# Shaping a minibinder for a Brevibacterium metalloprotease

The starting design is a 75-residue minibinder modelled against a Brevibacterium metalloprotease, possibly just one domain of it.

Target sequence: MNEQPADGFGHLLVERSGGIGGMLLVWEVDIDASTRRDDLGPRIAELPWSDNGQKDDSPQTTGADRFAYLIESRYGRVRFGESQMPPEWKQLVDDVREVAEPQRRQPG

Starting design: PPPPEPNLSRRQRRMLRRFERRAARERGLNVSFEDFYRQQVAQNGGYYSEEYLQEFFLVIVLGVTEDELFDFLAQ

Structure prediction before any mutation:
Amino acid sequence: MNEQPADGFGHLLVERSGGIGGMLLVWEVDIDASTRRDDLGPRIAELPWSDNGQKDDSPQTTGADRFAYLIESRYGRVRFGESQMPPEWKQLVDDVREVAEPQRRQPG
Amino acid sequence: PPPPEPNLSRRQRRMLRRFERRAARERGLNVSFEDFYRQQVAQNGGYYSEEYLQEFFLVIVLGVTEDELFDFLAQ
């Protein structure tokens, strides 16, 4: 099957970089196993993911933005500086952080 | 302007108070996050997020270890 591989929504990953001391934090949710599947799934499927056409060249750590976020799912991946995140993406990140525990990751 | 209340869990508030008391005992440093936060908002109009200010205060002002910072953030 087939025209859409979407019997499920897959995983959603949020990475925050730019922390003091270089600590990277990662939140990951298996949407299909989550109690929030019926809320998070449709929302990530409807978001405007960059597949190819969005060239966001904003530097990750400019002086105005301390944290930078990478958001990734089966539908695509986007990057935003903390102050440049559109409201629908910011709400998604807040919700993911409520339902998942962070893991730290080495930068690089 | 965003509300000035820190968004901290009960466990995070306990951990923060413990770190503050440790700094007072070991370094003579008498500071609180609440005063630091209010001063930062007054000085820079909310330019830095509360989350960033929490991390800055823990690491730079209080000098917590990387493990202590992660434990705090995971609460």

The binder's third helix lies against the target's Ile20 loop and Phe67, forming salt bridges to target Arg16 and Arg97. The binder loop before it reaches target Arg66 and Glu82, while the fourth helix covers target Met23, Leu25 and Pro102 through Arg104.

Every structure here is computed, and each change's effect is deduced from a model's assessment of the interface rather than measured. Each candidate is compared with the template, the best design so far.

## 1. Positions 52, 66 and 67

What follows from changing tyrosine 52 to isoleucine, glutamate 66 to threonine and aspartate 67 to serine? Tyr52 rests on target Ile20, Arg66 and Phe67, Glu66 touches target Met23, and Asp67 pairs with target Arg104.

The model finds this candidate far less likely to bind and cannot place it reliably. Losing a broad ring and a salt bridge together may be too costly.

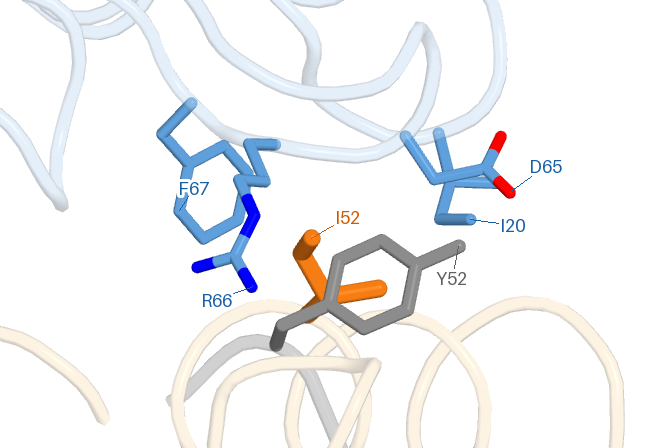
Tyrosine 52 to isoleucine near target Ile20, Arg66 and Phe67, with old side chains gray, new ones orange and target residues blue. In every panel, a dashed line is a polar contact in that particular model; a bond that most other predictions lack is treated as absent in the text.

## 2. Positions 51 and 56

Glu51 forms salt bridges to target Arg16 and Arg97 and touches target Phe67, while Phe56 grazes target Ile20. How do glutamate 51 to aspartate and phenylalanine 56 to methionine fare?

Binding is more likely, by the model, and both substitutions enter the template. Asp51 keeps only the Arg97 bridge, Met56 still grazes Ile20, and binder Tyr47 settles against target Arg66. These contacts do not clearly explain the gain.

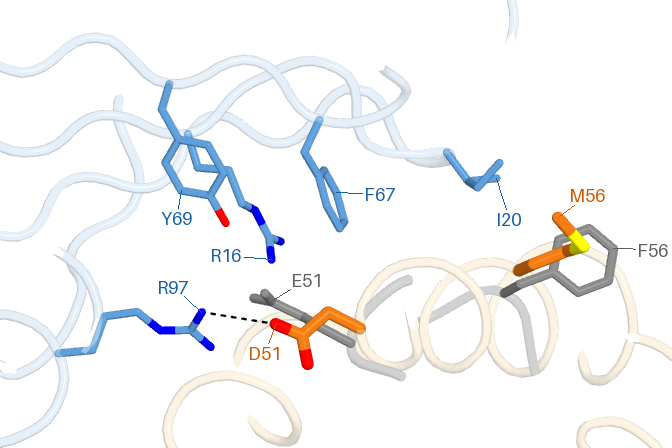
Glutamate 51 to aspartate and phenylalanine 56 to methionine, with target Arg16, Ile20 and Arg97.

## 3. Positions 55 and 70

What about glutamate 55 to tyrosine with phenylalanine 70 to glutamine? Glu55 pairs with target Arg16 and hydrogen-bonds to the target's Ile20 backbone. Phe70 spans target Met23, Leu25 and Pro102 through Arg104.

Predicted binding becomes far less likely, and no dependable pose emerges. Removing either the charged anchor or the nonpolar ring could be responsible.

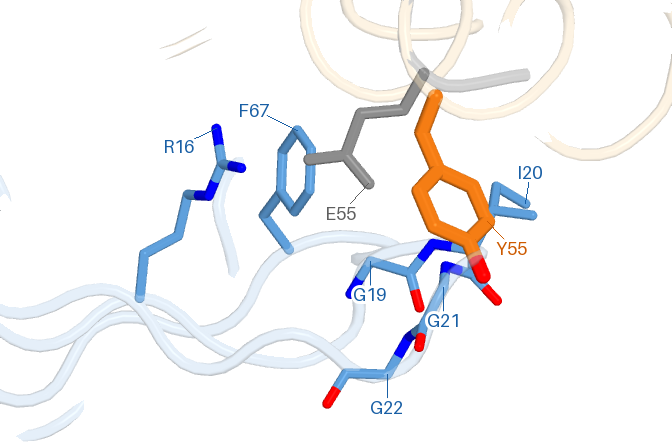
Glutamate 55 to tyrosine, overlaid on the template's pose near target Arg16, Ile20 and Phe67.

## 4. Positions 47 and 66

Tyr47 leans on target Arg66, and Glu66 on target Met23. What do tyrosine 47 to tryptophan and glutamate 66 to proline do?

The modelled chance of binding is about unchanged, so the template stays. Trp47 only brushes target Ala64 and Arg66, and Pro66 target Met23 and Arg104. Neither original contact seems essential here.

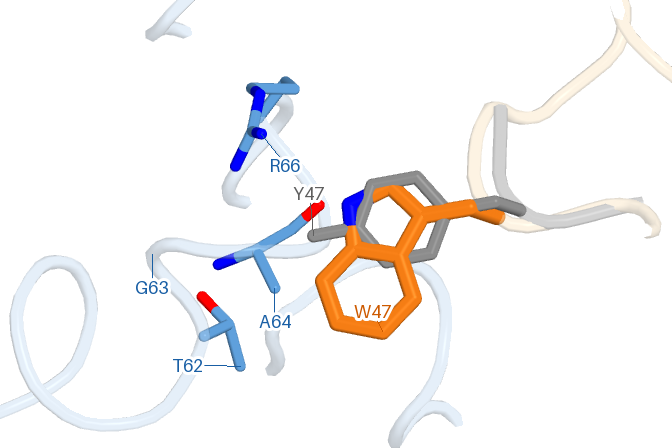
Tyrosine 47 to tryptophan beside target Ala64 and Arg66.

## 5. Positions 30 and 66

Asn30 is a loop residue without lasting target contact, while Glu66 touches target Met23. How does the model judge asparagine 30 to aspartate with glutamate 66 to asparagine?

It rates the candidate more likely to bind, making this the template. Asn66 hydrogen-bonds to target Arg104, and Asp30 makes no steady contact. Binder Asp51 gains a bridge to target Arg16, Glu55 bonds to the target's Gly21 backbone, and Met56 settles on target Ile20. The amide plausibly helps secure the fourth helix, though its effect is not isolated.

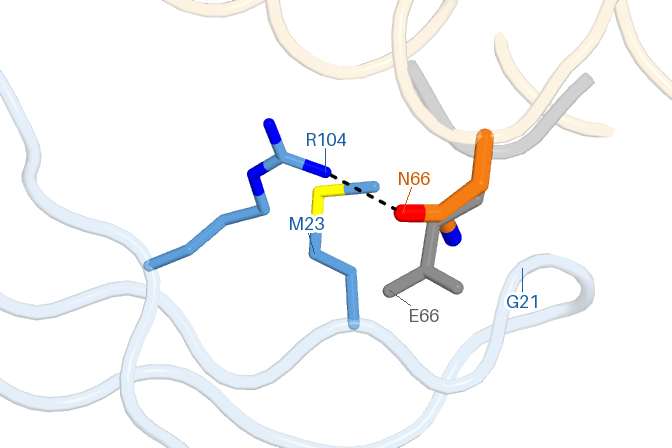
Glutamate 66 to asparagine near target Met23 and Arg104.

## 6. Positions 32 and 54

Neither Ser32, in a loop, nor Gln54, in the third helix, steadily touches the target. What comes of serine 32 to threonine and glutamine 54 to glutamate?

The candidate is far less likely to bind, by the model. The new residues also lack steady contacts, yet the pose shifts and binder Asp51 loses target Arg16. The cause is presumably indirect.

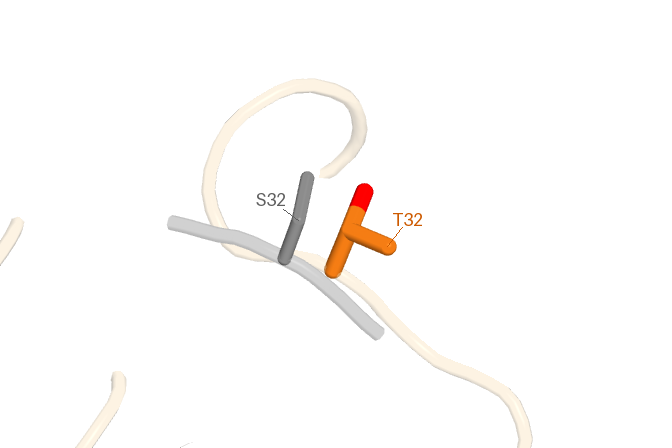
Serine 32 to threonine, with the earlier binder overlaid on the candidate's pose and no target residue close enough to draw.

## 7. Positions 60 and 70

Ile60 sits against target Ile20, and Phe70 covers the target patch around Met23 and Leu25. What is the effect of isoleucine 60 to glutamate with phenylalanine 70 to methionine?

The predicted likelihood of binding drops sharply, leaving the pose uncertain. A charge probably suits Ile20 poorly, and flexible methionine may not replace a flat ring.

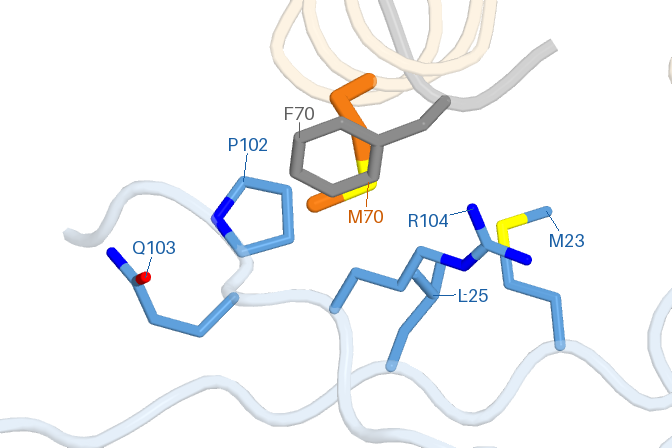
Phenylalanine 70 to methionine among target Met23, Leu25, Pro102 and Arg104.

## 8. Positions 51 and 55

How do aspartate 51 to glutamate and glutamate 55 to leucine play out? Asp51 pairs with target Arg16 and Arg97. Glu55 engages target Arg16 and the backbone of target Ile20 and Gly21.

By the model, binding is much less likely, with no trustworthy placement. Since the starting design accommodates Glu51, suspicion falls on Leu55, whose side chain forms neither salt bridges nor hydrogen bonds.

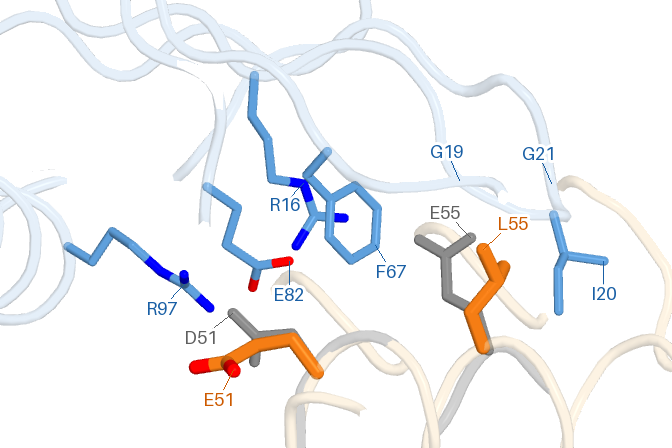
Aspartate 51 to glutamate and glutamate 55 to leucine, overlaid on the template's pose near target Arg16, Ile20 and Arg97.

## 9. Positions 50, 60 and 71

Ile60 contacts target Ile20, whereas Glu50 and Asp71 have no steady target partners. What results from glutamate 50 to glutamine, isoleucine 60 to leucine and aspartate 71 to glutamate?

This candidate is more likely to bind, by the model, and all three substitutions carry forward. Leu60 stays on Ile20, and the other two remain unpartnered. Binder Tyr47 now touches and hydrogen-bonds to target Asp65, and Glu55 rests on Ile20, although Asp51 loses target Arg16. Leucine may fit more comfortably, but no single substitution can be credited.

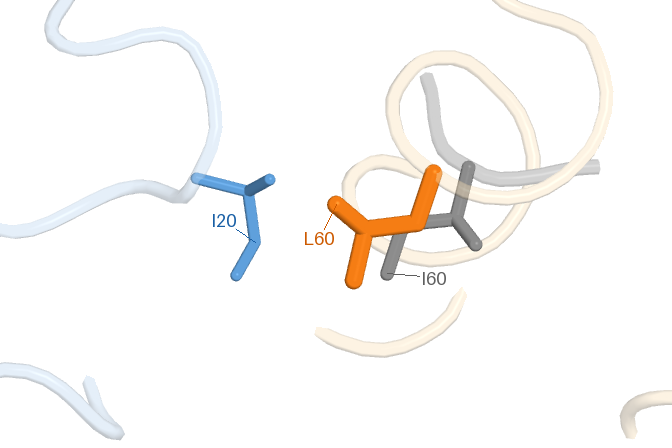
Isoleucine 60 to leucine beside target Ile20.

## 10. Positions 48 and 55

Tyr48 lies against target Arg66, and Glu55 links target Arg16 with the Ile20 loop. What happens with tyrosine 48 to phenylalanine and glutamate 55 to aspartate?

The model sees binding as about equally likely, and the template stands. Phe48 has no steady contact, and binder Tyr47 leaves target Asp65. Asp55 keeps the backbone hydrogen bonds but loses Arg16, which binder Asp51 picks up, perhaps compensating.

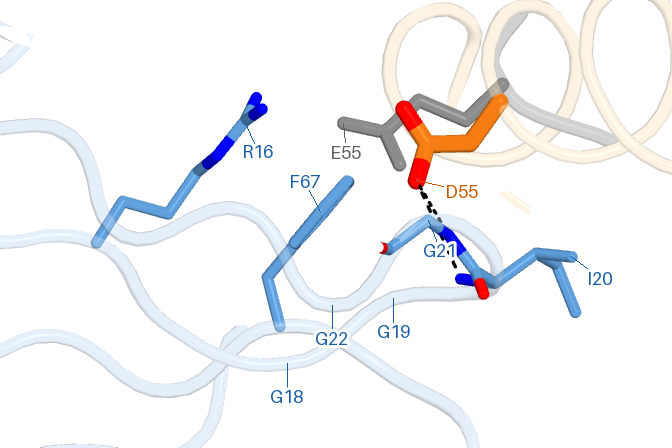
Glutamate 55 to aspartate near target Arg16, Ile20 and Gly21.

## 11. Positions 6, 49 and 59

Pro6 has no steady target contact, Ser49 hydrogen-bonds to target Glu82, and Val59 touches target Ile20. Where do proline 6 to arginine, serine 49 to aspartate and valine 59 to tyrosine lead?

The result is far less likely to bind, by the model. Arg6 finds no partner, Tyr59 covers target Ile20 and Gly21, and binder Tyr47 loses its hydrogen bonds. Asp49 presses on target Phe67 and Glu82, so repulsion between the acids is a plausible contributor.

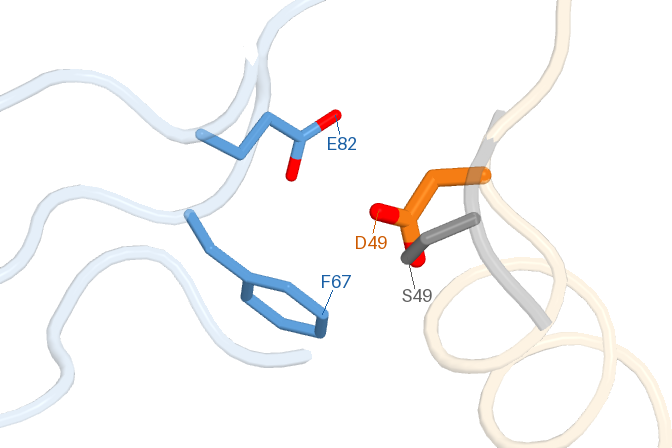
Serine 49 to aspartate beside target Phe67 and Glu82.

## 12. Positions 48 and 56

What if the substitutions are tyrosine 48 to phenylalanine and methionine 56 to lysine? Tyr48 contacts target Arg66, and Met56 target Ile20.

Binding becomes much less likely in the model. Phe48 keeps Arg66, but Lys56 hardly reaches Ile20, and binder Tyr47 loses target Asp65. Because candidate 10 tolerates Phe48, the likelier cause is lysine's charge beside a nonpolar residue.

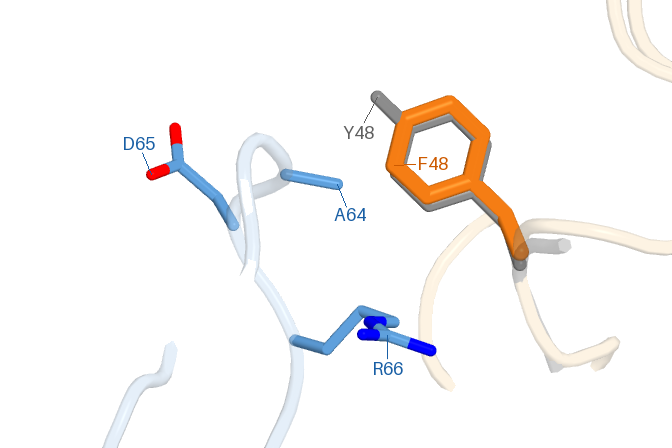
Tyrosine 48 to phenylalanine near target Asp65 and Arg66.

## 13. Positions 47 and 67

Tyr47 touches and hydrogen-bonds to target Asp65 and Arg66, while Asp67 pairs with target Arg104. How do tyrosine 47 to glutamate and aspartate 67 to tryptophan compare?

The model considers this candidate less likely to bind. Glu47 forms a salt bridge to target Arg66, but Trp67 has no steady contact and binder Asn66 also releases Arg104. The new bridge apparently cannot offset the losses.

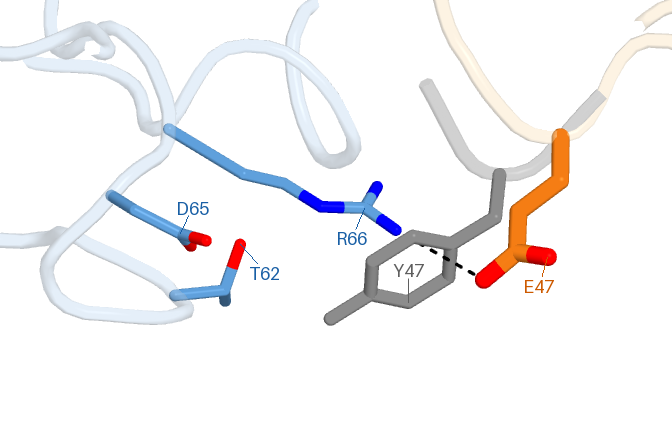
Tyrosine 47 to glutamate near target Asp65 and Arg66.

## 14. Positions 69 and 73

Leu69 rests on target Met23, and Leu73 on target Leu25. What follows leucine 69 to phenylalanine and leucine 73 to lysine?

Modelled binding is far less likely, and the pose is unresolved. Extra bulk, added charge or both may disrupt packing against this nonpolar strand.

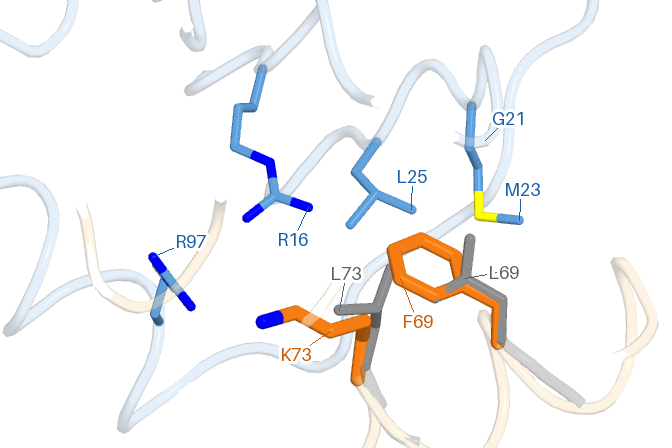
Leucine 69 to phenylalanine and leucine 73 to lysine, overlaid on the template's pose near target Met23 and Leu25.

## 15. Positions 59 and 67

What do valine 59 to phenylalanine and aspartate 67 to lysine bring? Val59 touches target Ile20, and Asp67 pairs with target Arg104.

The predicted chance of binding falls. Phe59 reaches target Ile20 and Gly21, but binder Glu55 loses its Gly21 hydrogen bond. Lys67 only skims Arg104, which binder Asn66 releases. Charge reversal and crowding may both contribute.

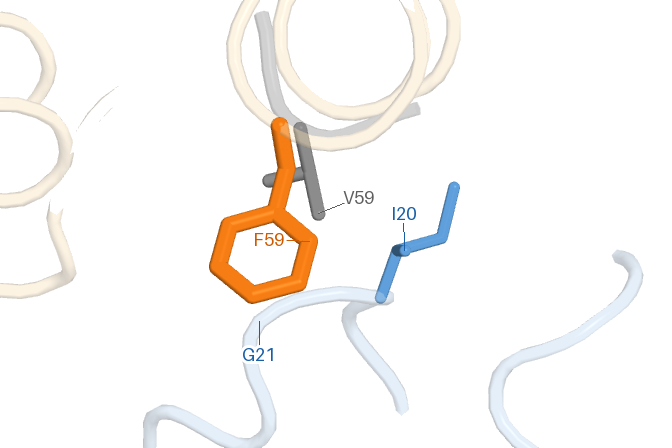
Valine 59 to phenylalanine beside target Ile20 and Gly21.

## 16. Positions 49, 55 and 60

Ser49 bonds to target Glu82, Glu55 engages target Arg16 and the Ile20 loop, and Leu60 touches Ile20. How do serine 49 to threonine, glutamate 55 to aspartate and leucine 60 to valine fare?

Together they make binding far less likely, by the model. Thr49 keeps its hydrogen bond, Asp55 retains the backbone bonds but loses Arg16, and Val60 scarcely meets Ile20. Candidate 10 tolerates Asp55, so valine's short reach or threonine's added bulk may matter more.

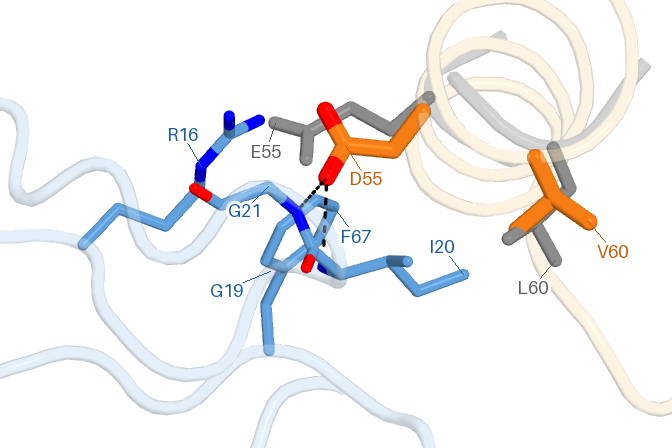
Glutamate 55 to aspartate and leucine 60 to valine near target Arg16, Ile20 and Gly21.

## 17. Positions 59 and 66

Val59 contacts target Ile20, and Asn66 hydrogen-bonds to target Arg104. What comes of valine 59 to proline with asparagine 66 to alanine?

The model judges binding much less likely. Pro59 still touches Ile20 and Ala66 has a backbone hydrogen bond with Arg104, but binder Tyr47 loses its bonds to target Asp65 and Arg66. Proline may distort the third helix, though the substitutions are not tested separately.

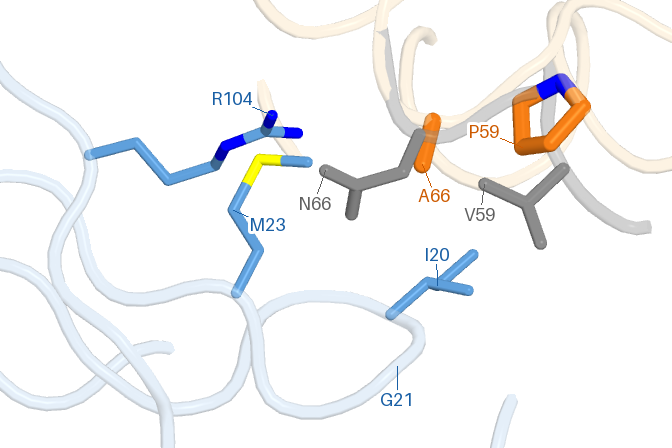
Valine 59 to proline and asparagine 66 to alanine, with target Ile20 and Arg104.

## What the predictions favor

Candidate 9 is the best overall. By the model, it has a confident interface and is far more likely to bind than the start. It carries Asp30, Gln50, Asp51, Met56, Leu60, Asn66 and Glu71.

Its sequence: PPPPEPNLSRRQRRMLRRFERRAARERGLDVSFEDFYRQQVAQNGGYYSQDYLQEMFLVLVLGVTNDELFEFLAQ

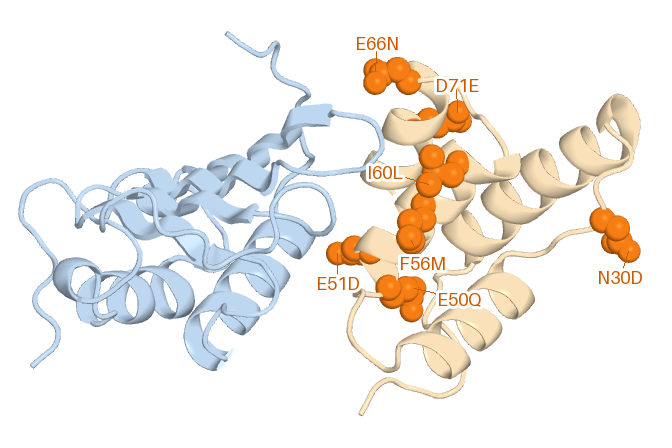
The whole final complex, with the target pale blue, the binder pale orange and side chains differing from the start as orange spheres.

Because substitutions come in groups, individual preferences remain inferences. The predictions favor nonpolar cover for two target patches: binder Tyr52, Met56, Val59 and Leu60 around Ile20, and binder Leu69, Phe70, Leu73 and Ala74 over Met23, Leu25 and Pro102.

They also favor acids facing the target's arginines, with binder Asp51 at Arg97, Glu55 at Arg16 and Asp67 at Arg104. Position 55 additionally bonds to the target's backbone, a role aspartate can fill. Binder Ser49 and Asn66 supply neutral hydrogen bonds to target Glu82 and Arg104, while Tyr47 engages target Asp65 and Arg66.

The predictions argue against charges on the nonpolar patches, an acid at binder position 49, bulky rings or proline at 59, and giving up the rings at 52 and 70 or the acids at 55 and 67.